# Matching a minibinder to a BMT5-like methyltransferase surface

A protein surface that mixes hydrophobic side chains with charges of both signs poses a double problem: a binder must cover the nonpolar patch while offering partners to the polar groups it takes out of water. Such a site occurs on the target, the 25S rRNA (uridine-N(3))-methyltransferase BMT5-like domain-containing protein of *Aphanomyces astaci*. Every structure and binding effect described here is computed, not measured.

Target sequence: MAKKHKQQHHPRKQQNLPQTQLYTLQDKILVLGDGDFTFSRGLATHRGGGANMYATSFDSSSQVRKKYSNANECIAALTTANAQVLHGIDGTKLDAALPSSIPALFDYIIFNFPHSGQQRVHINRVLLLDFFESARPKLAFKGEVHITLKTKPPYSNWNVEDQAKASGFVMKERRPFRIDIFPGYHHRTTDPTAKTFEPAQCITTLSPPSKNHPNLLKLRSASWNLPHSQLQGR

Starting minibinder, 77 residues: MSEALRRQLEMAGRYESDEDMEELREITARAEAGNEEGREFLRRVMAVLARHLGDEEPGFDAAEFLRLLDEYMAELQ

The predicted pose of the binder on its target:
């Protein structure tokens, strides 16, 4: 089976839904690390509403409003669409971070462009590991993590598939990130002095848990709260 | 740190950029500064590194690397 240039498919894996058919209103969706909430707004538009959608930022509410002038408009649109908006959600500690009032389990956990706030390979490898450990128990039956990273260094050196496998995930699909299906989404850099970047080739990794993964209960405190930034998305 | 562990770190350095090795030295120095959280983080970092090198480099003995690291970390306590 031939692979298309610039797109990666997993031809020997089970069939995946086309990206345009993903994320229906019936899907319970957790969005992590949405800094300015433009992705979540675009996702709500794509799905036809915010039902069953939980959009989150790592930053507190006040930090989001200080950093992103457009965030209030996006949050208002999400609320009008019946999405729930949460702040201060650390994706490496979901069991402690998520309030008990939202679903215990999700069909999709989406994390676009995670990083620690530092562009350091060893720190970001461990934070990805901690994310997958944290996310594993929050997935419903046949639920998936959809994580998006740039394909160039240093992001390619974070070895996202290896970090997922350590927590019992399998890579179901690698596919180009299609920003065009999320109206209004703006990819932002975390460097305040950086110019606007054209998107490099970006790959969303679709990773369901393996049924045969060994017991995960033996690892509890995989990350530390020292001056390293917590794992964040855009 | 033992001579055996130092040689294993030199082997690992063949597969890491100078910048990435500097990061590793900074993480190691924090563990050597003596708090338990820093030592646990170093252990996690080195476990991730050892798994990666063990999978990619046939001559790298990940299990021996981690055993030597554990001995070193015990000496720091």
């Amino acid at each position: 089976m031939a692979k298309k240039h610039k797109q990666q498919h997993h031809p020997r894996k089970q069939q995946n839904l086309p990206q345009t058919q993903l994320y229906t209103l019936q899907d319970k969706i957790l969005v992590l690390g949405d800094g300015d909430f433009t992705f979540s707004r675009g996702l709500a538009t794509h799905r036809g509403g915010g039902a069953n959608m939980y959009a989150t930022s790592f930053d507190s509410s006040s930090q989001v409003r200080k950093k992103y002038s457009n965030a209030n408009e996006c949050i208002a649109a999400l609320t009008t669409a019946n999405a729930q908006v949460l702040h201060g959600i650390d994706g490496t500690k979901l069991d402690a971070a998520l309030p008990s009032s939202i679903p215990a389990l999700f069909d999709y956990i989406i994390f676009n462009f995670p990083h620690s706030g530092q562009q350091r390979v060893h720190i970001n490898r461990v934070l990805l590991l901690d994310f997958f450990e944290s996310a594993r128990p929050k997935l419903a039956f046949k639920g998936e993590v959809h994580i998006t990273l740039k394909t160039k260094p240093p992001y390619s050196n974070w070895n996202v598939e290896d970090q997922a496998k350590a927590s019992g995930f399998v890579m179901k699909e690698r596919r180009p990130f299609r920003i065009d299906i999320f109206p209004g989404y703006h990819h932002r850099t975390t460097d305040p002095t950086a110019k606007t970047f054209e998107p490099a080739q970006c790959i969303t990794t679709l990773s369901p848990p393996s049924k045969n993964h060994p017991n995960l209960l033996k690892l509890r405190s995989a990350s530390w709260n020292l001056p390293h930034s917590q794992l964040q998305g855009r | 740190m033992s001579e055996a562990l130092r040689r294993q770190l030199e082997m690992a350095g063949r597969y890491e950029s100078d910048e990435d090795m500097e990061e590793l030295r900074e993480i190691t120095a924090r563990a050597e500064a003596g708090n338990e959280e820093g030592r646990e983080f170093l252990r996690r970092v080195m476990a991730v590194l050892a798994r990666h090198l063990g999978d990619e480099e046939p001559g790298f003995d990940a299990a021996e690397f981690l055993r030597l690291l554990d001995e070193y970390m015990a000496e720091l306590q």

The binder meets the target mainly through its second and third helices. Each variant is built from, and compared with, the best design so far, called the template.

## 1. Positions 41, 48 and 49

Helix 3 receives F to Y at position 41, V to A at position 48 and L to F at position 49. F41 rests on target I123 and V126, V48 lies against target R125, and L49 grazes target H122 and R125. Predicted affinity is far lower. No reliable binding geometry emerges, and the loss cannot be assigned to one mutation.

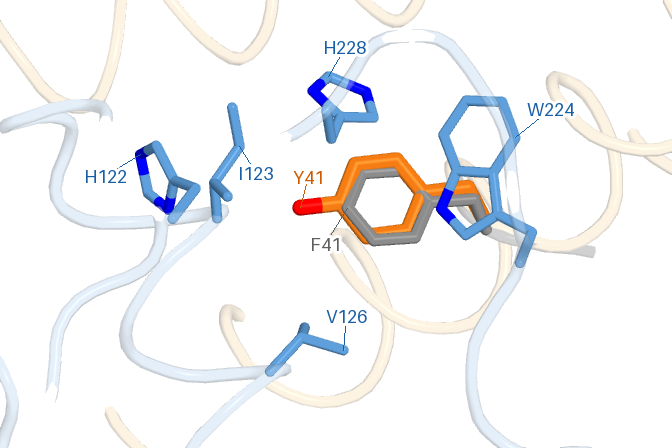
F to Y at position 41, overlaid on the template's pose, with the old side chain gray, the new one orange and target residues, including I123 and V126, blue. The close-ups each come from a single predicted structure, whose polar contacts are dashed; the description keeps to bonds found in a majority of the models.

## 2. Position 16

E to D at position 16 shortens a loop residue that brushes target H122 and R125. The variant ranks far lower. The binder shifts, and D16 keeps only a marginal contact with H122, suggesting that glutamate's extra reach matters.

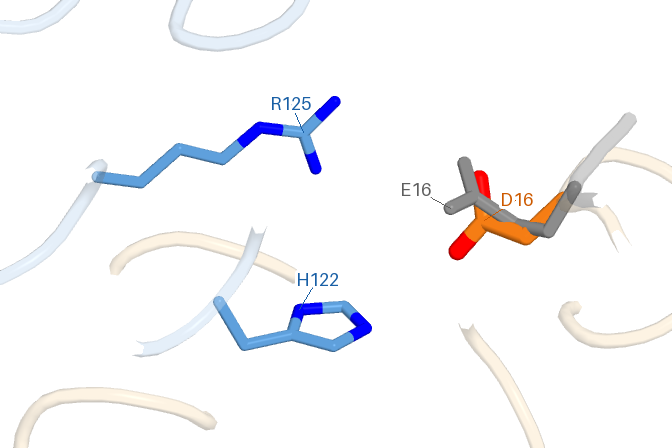
E to D at position 16, with target H122 and R125.

## 3. Position 30

R to E at position 30 reverses a charge on helix 2 that has no lasting target contact. By the model, this variant is much less likely to bind. It finds no dependable placement, which the contacts do not explain.

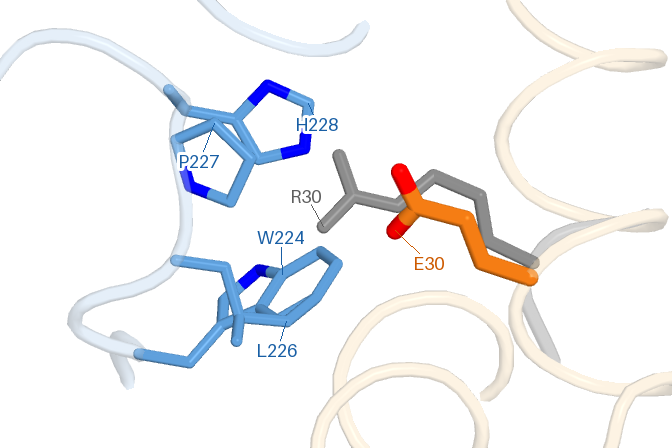
R to E at position 30, overlaid on the template's pose, with target W224, L226, P227 and H228.

## 4. Positions 23, 30 and 48

This variant combines E to L at position 23, R to N at position 30 and V to A at position 48. E23 lies against target R120 and H122 and hydrogen-bonds to the target backbone at V121, H122 and I123; R30 has no regular partner, and V48 touches target R125. The combination is predicted to be very harmful. The binding geometry becomes uncertain. Leucine cannot make E23's side-chain hydrogen bonds, a plausible cause that is not isolated here.

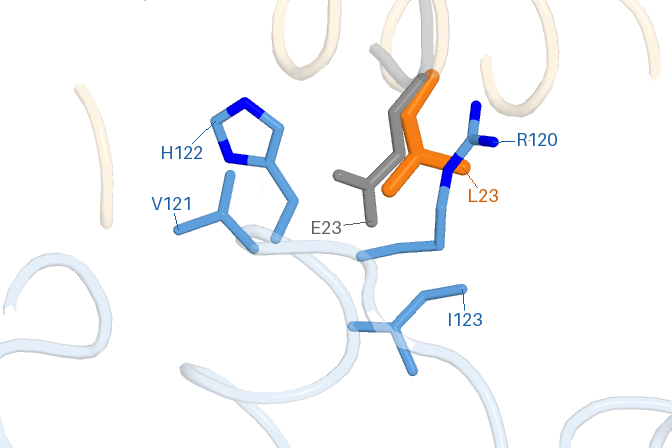
E to L at position 23, overlaid on the template's pose, with target R120 through I123.

## 5. Positions 20, 23 and 37

D to N at position 20 and E to G at position 37 accompany E to L at position 23. D20 touches target V121 and shares a backbone hydrogen bond with target H122, E23 holds the same segment, and E37 makes no consistent contact. The set is predicted to destabilize the complex severely. No trustworthy arrangement remains; lost hydrogen bonds and a helix-weakening glycine could both contribute.

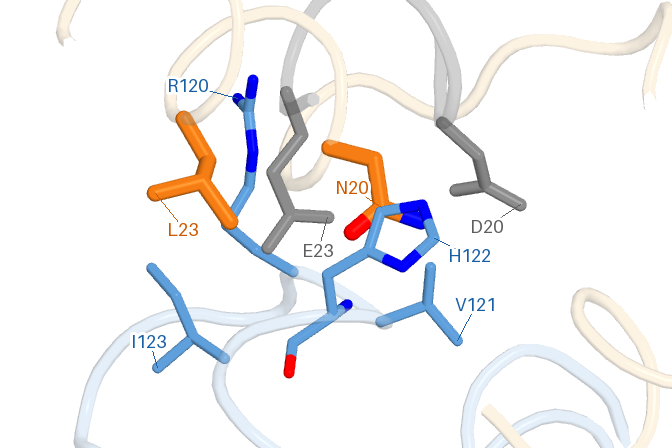
E to L at position 23 and D to N at position 20, overlaid on the template's pose, with target R120 through I123.

## 6. Position 19

E to V at position 19 replaces a helix 2 residue with no persistent target partner. Predicted affinity is much lower, and the model cannot place the binder reliably. Contacts offer no explanation, though valine's low helix propensity might matter.

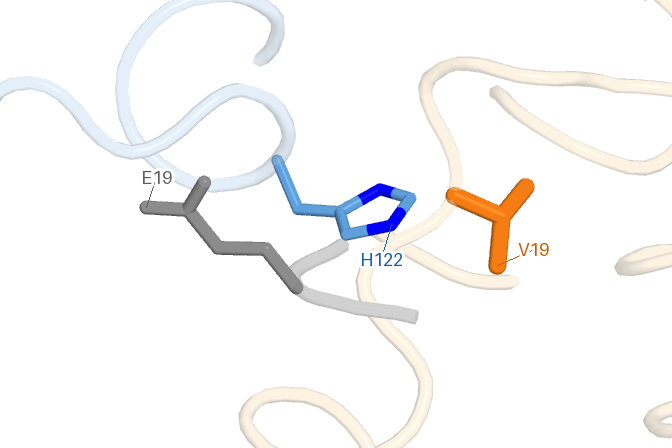
E to V at position 19, overlaid on the template's pose, with target H122.

## 7. Positions 23, 26 and 44

The mutations are E to K at position 23, E to Y at position 26 and R to M at position 44. E23 grips the target backbone, E26 pairs with target R120, and R44 covers target V126 while forming salt bridges to D130 and E133. The result ranks far lower, without a credible bound structure. Removing several polar anchors at once probably contributes, but their shares are unknown.

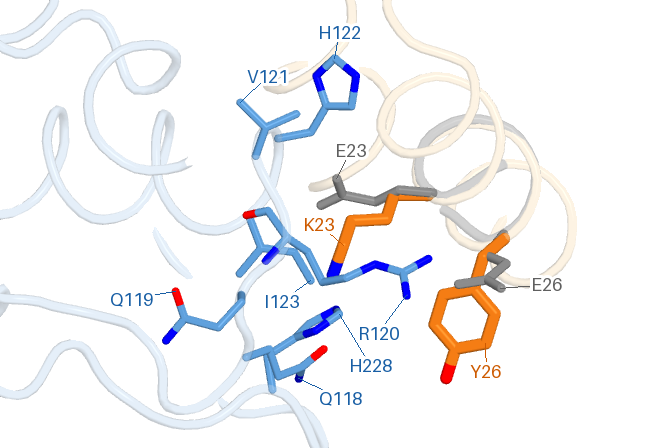
E to K at position 23 and E to Y at position 26, overlaid on the template's pose, with target Q118 through I123.

## 8. Positions 14, 41 and 55

The template, still the starting design, receives R to K at position 14, F to L at position 41 and D to E at position 55. Of the old residues, only F41 consistently touches the target, at I123 and V126. Predicted affinity is higher, and all three mutations are carried forward.

In a shifted pose, L41 meets target I123 and H228, K14 has no lasting contact, and E55 approaches the like-charged target D162. Binder E16 and E23 gain salt bridges to target R125 and R120, respectively, and binder R51 settles against target A166. This repositioning may underlie the gain, but no single mutation can be credited.

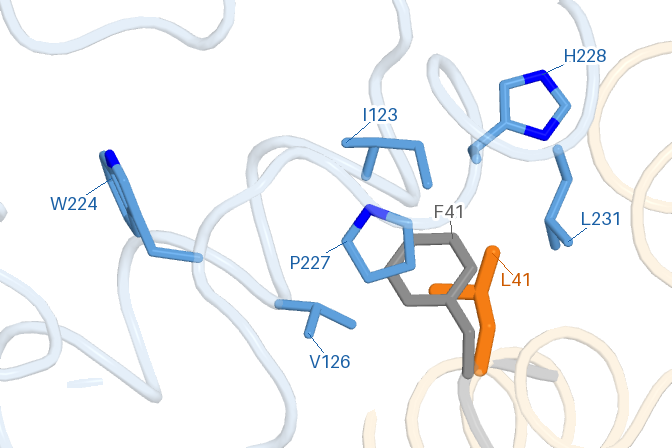
F to L at position 41, with target I123, V126, W224 and H228.

## 9. Position 55

E to K at position 55 reverses the charge lying near target D162. The mutation is predicted to stabilize the complex and joins the template. K55 rests against D162 and forms a salt bridge, so attraction has probably replaced repulsion.

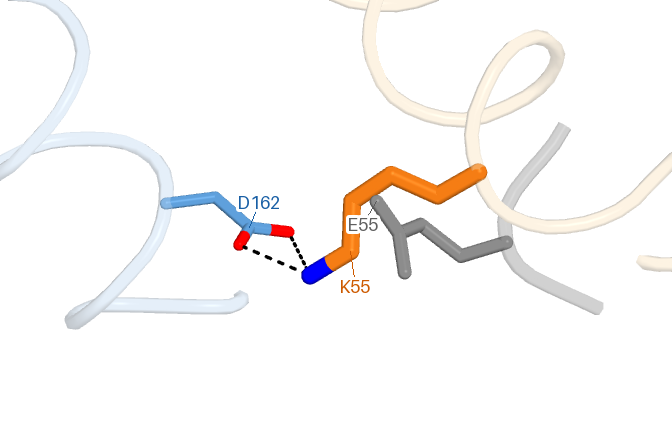
E to K at position 55, with target D162.

## 10. Position 44

R to Y at position 44 replaces an arginine that now contacts target V126, L129 and W224 and pairs with D130 and E133. The model finds binding far less likely and gives no reliable complex. Arginine seems suited to this mixed patch, laying its aliphatic stem on nonpolar residues and its charged tip by the acids; tyrosine lacks that charge.

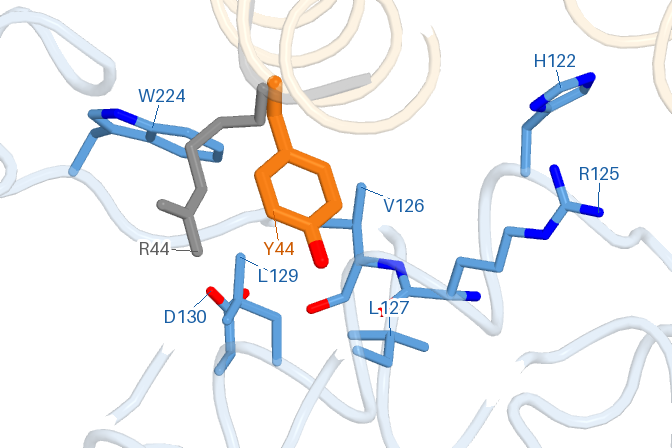
R to Y at position 44, overlaid on the template's pose, with target V126, L129, D130 and W224.

## 11. Position 8

Q to M at position 8 alters a helix 1 residue without a regular target contact. The variant ranks higher and becomes the template. M8 has no such contact either. Elsewhere, binder E16 trades its salt bridge with target R125 for a hydrogen bond to target H122, binder L49 settles onto H122, and binder R51 loses a hydrogen bond to the backbone of target D162. Any benefit appears indirect, and the contacts leave its cause open.

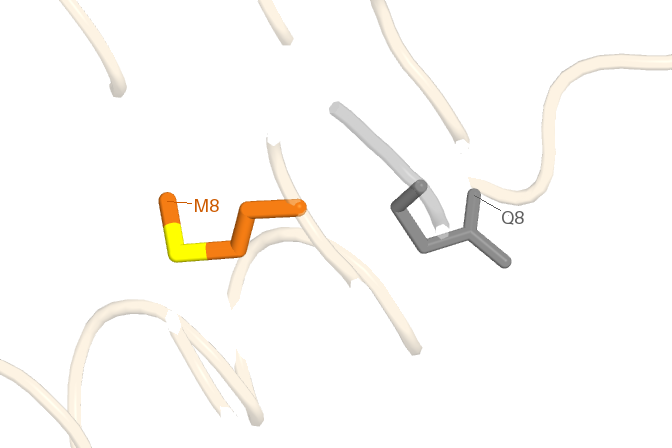
Q to M at position 8, with the previous binder overlaid on the new pose and no target residue near enough to draw.

## 12. Positions 22, 40 and 45

This variant carries E to Y at position 22, E to Y at position 40 and V to Y at position 45. E22 and E40 skim target R120 and W224, respectively, while V45 sits on target H122 and V126. Together the mutations are predicted to be strongly harmful.

The binder moves: Y22 has no lasting partner, Y40 hydrogen-bonds to target D130, and Y45 meets target H122 and I123. Binder E23 gains a salt bridge to R120 but loses its bond to the backbone of target V121, and binder D20 releases V121 and H122. Added bulk may displace helix 2, though no one tyrosine can be blamed.

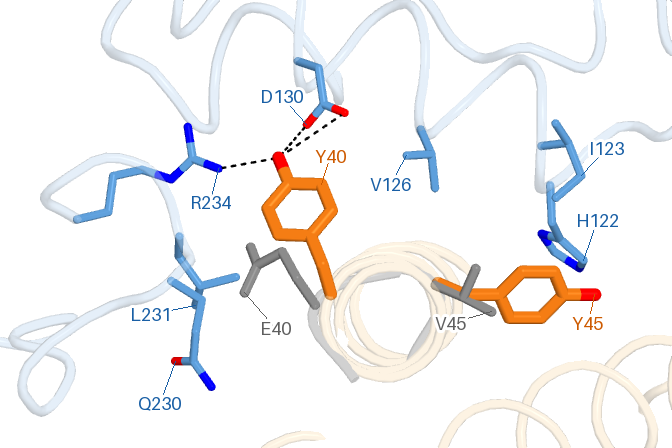
V to Y at position 45 and E to Y at position 40, with the template overlaid on the new pose beside target H122, I123, V126 and D130.

## 13. Position 24

L to V at position 24 trims a side chain lying against target H122. The change is predicted to be harmless, but brings no clear gain and is not kept. V24 still reaches H122, so a smaller aliphatic group apparently suffices.

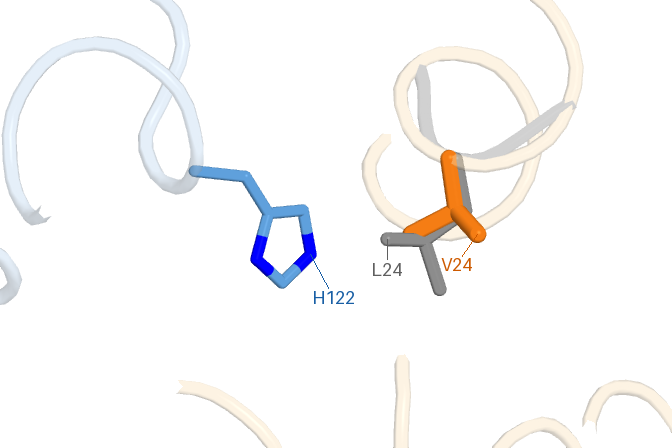
L to V at position 24, with the template overlaid on the new pose beside target H122.

## 14. Position 49, isoleucine

L to I at position 49 moves the branch point of another residue touching target H122. Predicted affinity is essentially unchanged, and the template stays. I49 keeps the contact, presumably because its size is similar, although binder L24 loses its own contact with H122.

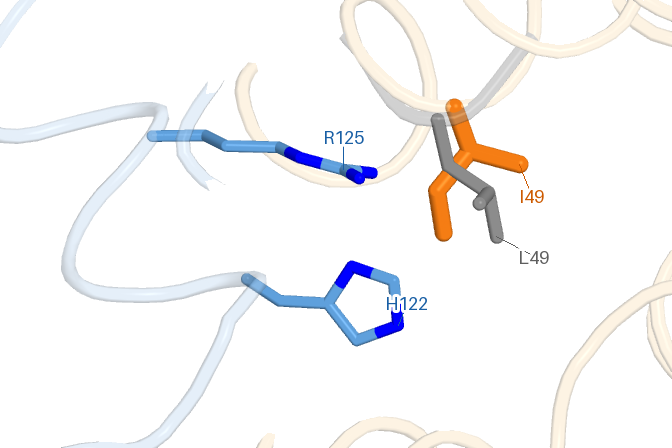
L to I at position 49, with target H122 and R125.

## 15. Position 49, phenylalanine

L to F at position 49 puts a ring where leucine meets target H122. The variant ranks lower. F49 still touches H122, but the backbone hydrogen bond between binder D20 and that histidine disappears, suggesting that the larger group disturbs the fit.

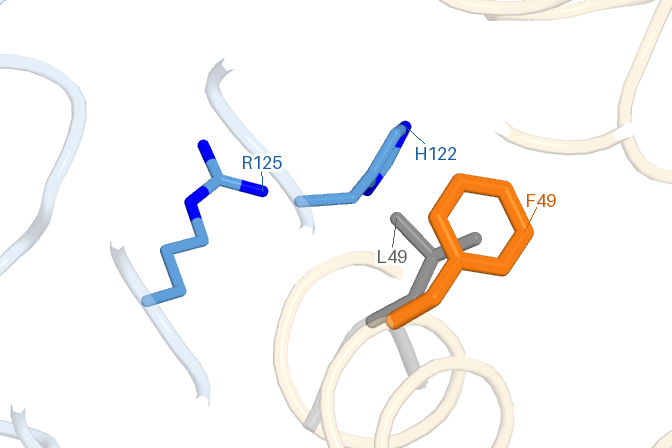
L to F at position 49, with target H122 and R125.

## 16. Position 23

E to R at position 23 changes only the glutamate that contacts target R120 and the backbone from V121 to I123. It is predicted to destabilize the complex greatly. The binder shifts, R23 lies against the likewise positive R120, and binder D20 and L49 lose their holds on this segment. Repulsion may contribute, but the missing carboxylate is the likelier common cause, fitting the leucine and lysine variants too.

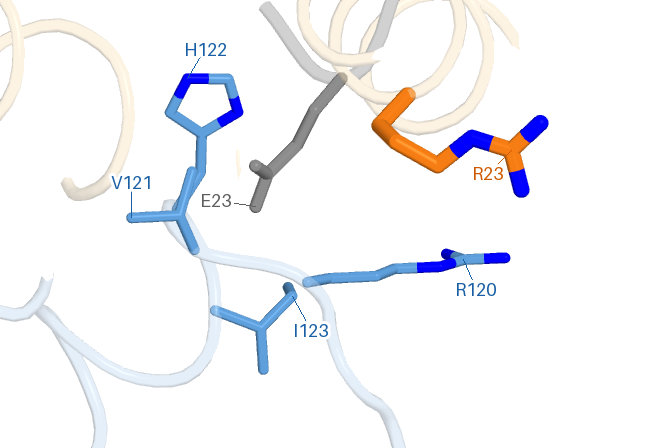
E to R at position 23, with target R120 through I123.

## What the predictions favor

The best design is variant 11, which ranks far higher than the start and carries M8, K14, L41 and K55.

Final sequence: MSEALRRMLEMAGKYESDEDMEELREITARAEAGNEEGRELLRRVMAVLARHLGKEEPGFDAAEFLRLLDEYMAELQ

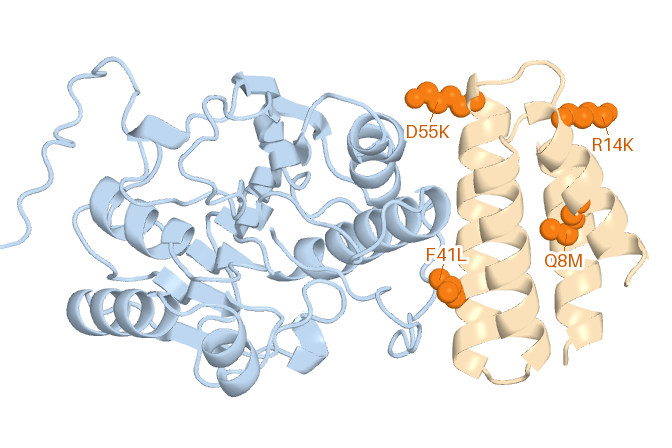
The whole final complex, with the target pale blue, the binder pale orange and side chains that differ from the start as orange spheres.

The predictions favor a binder that surrounds target H122 and matches the nearby charges. Binder E23 supplies a carboxylate to the target backbone, supported by D20, by a full-length glutamate at position 16, and by E26 opposite target R120. Positive side chains suit position 44, facing target D130 and E133, and position 55, facing target D162. Binder R51 and H52 add hydrogen bonds to target Q163 and N159.

Between these anchors, the model favors modest aliphatic residues at binder positions 24, 27, 41, 45, 48 and 49, covering target H122, I123 and V126. It disfavors added aromatic bulk around H122, loss of the charge at position 23 or 44, and an acid at position 55. Valine at position 19 and glutamate at position 30 are also predicted to be very harmful, so a residue without a target contact is not necessarily free to change.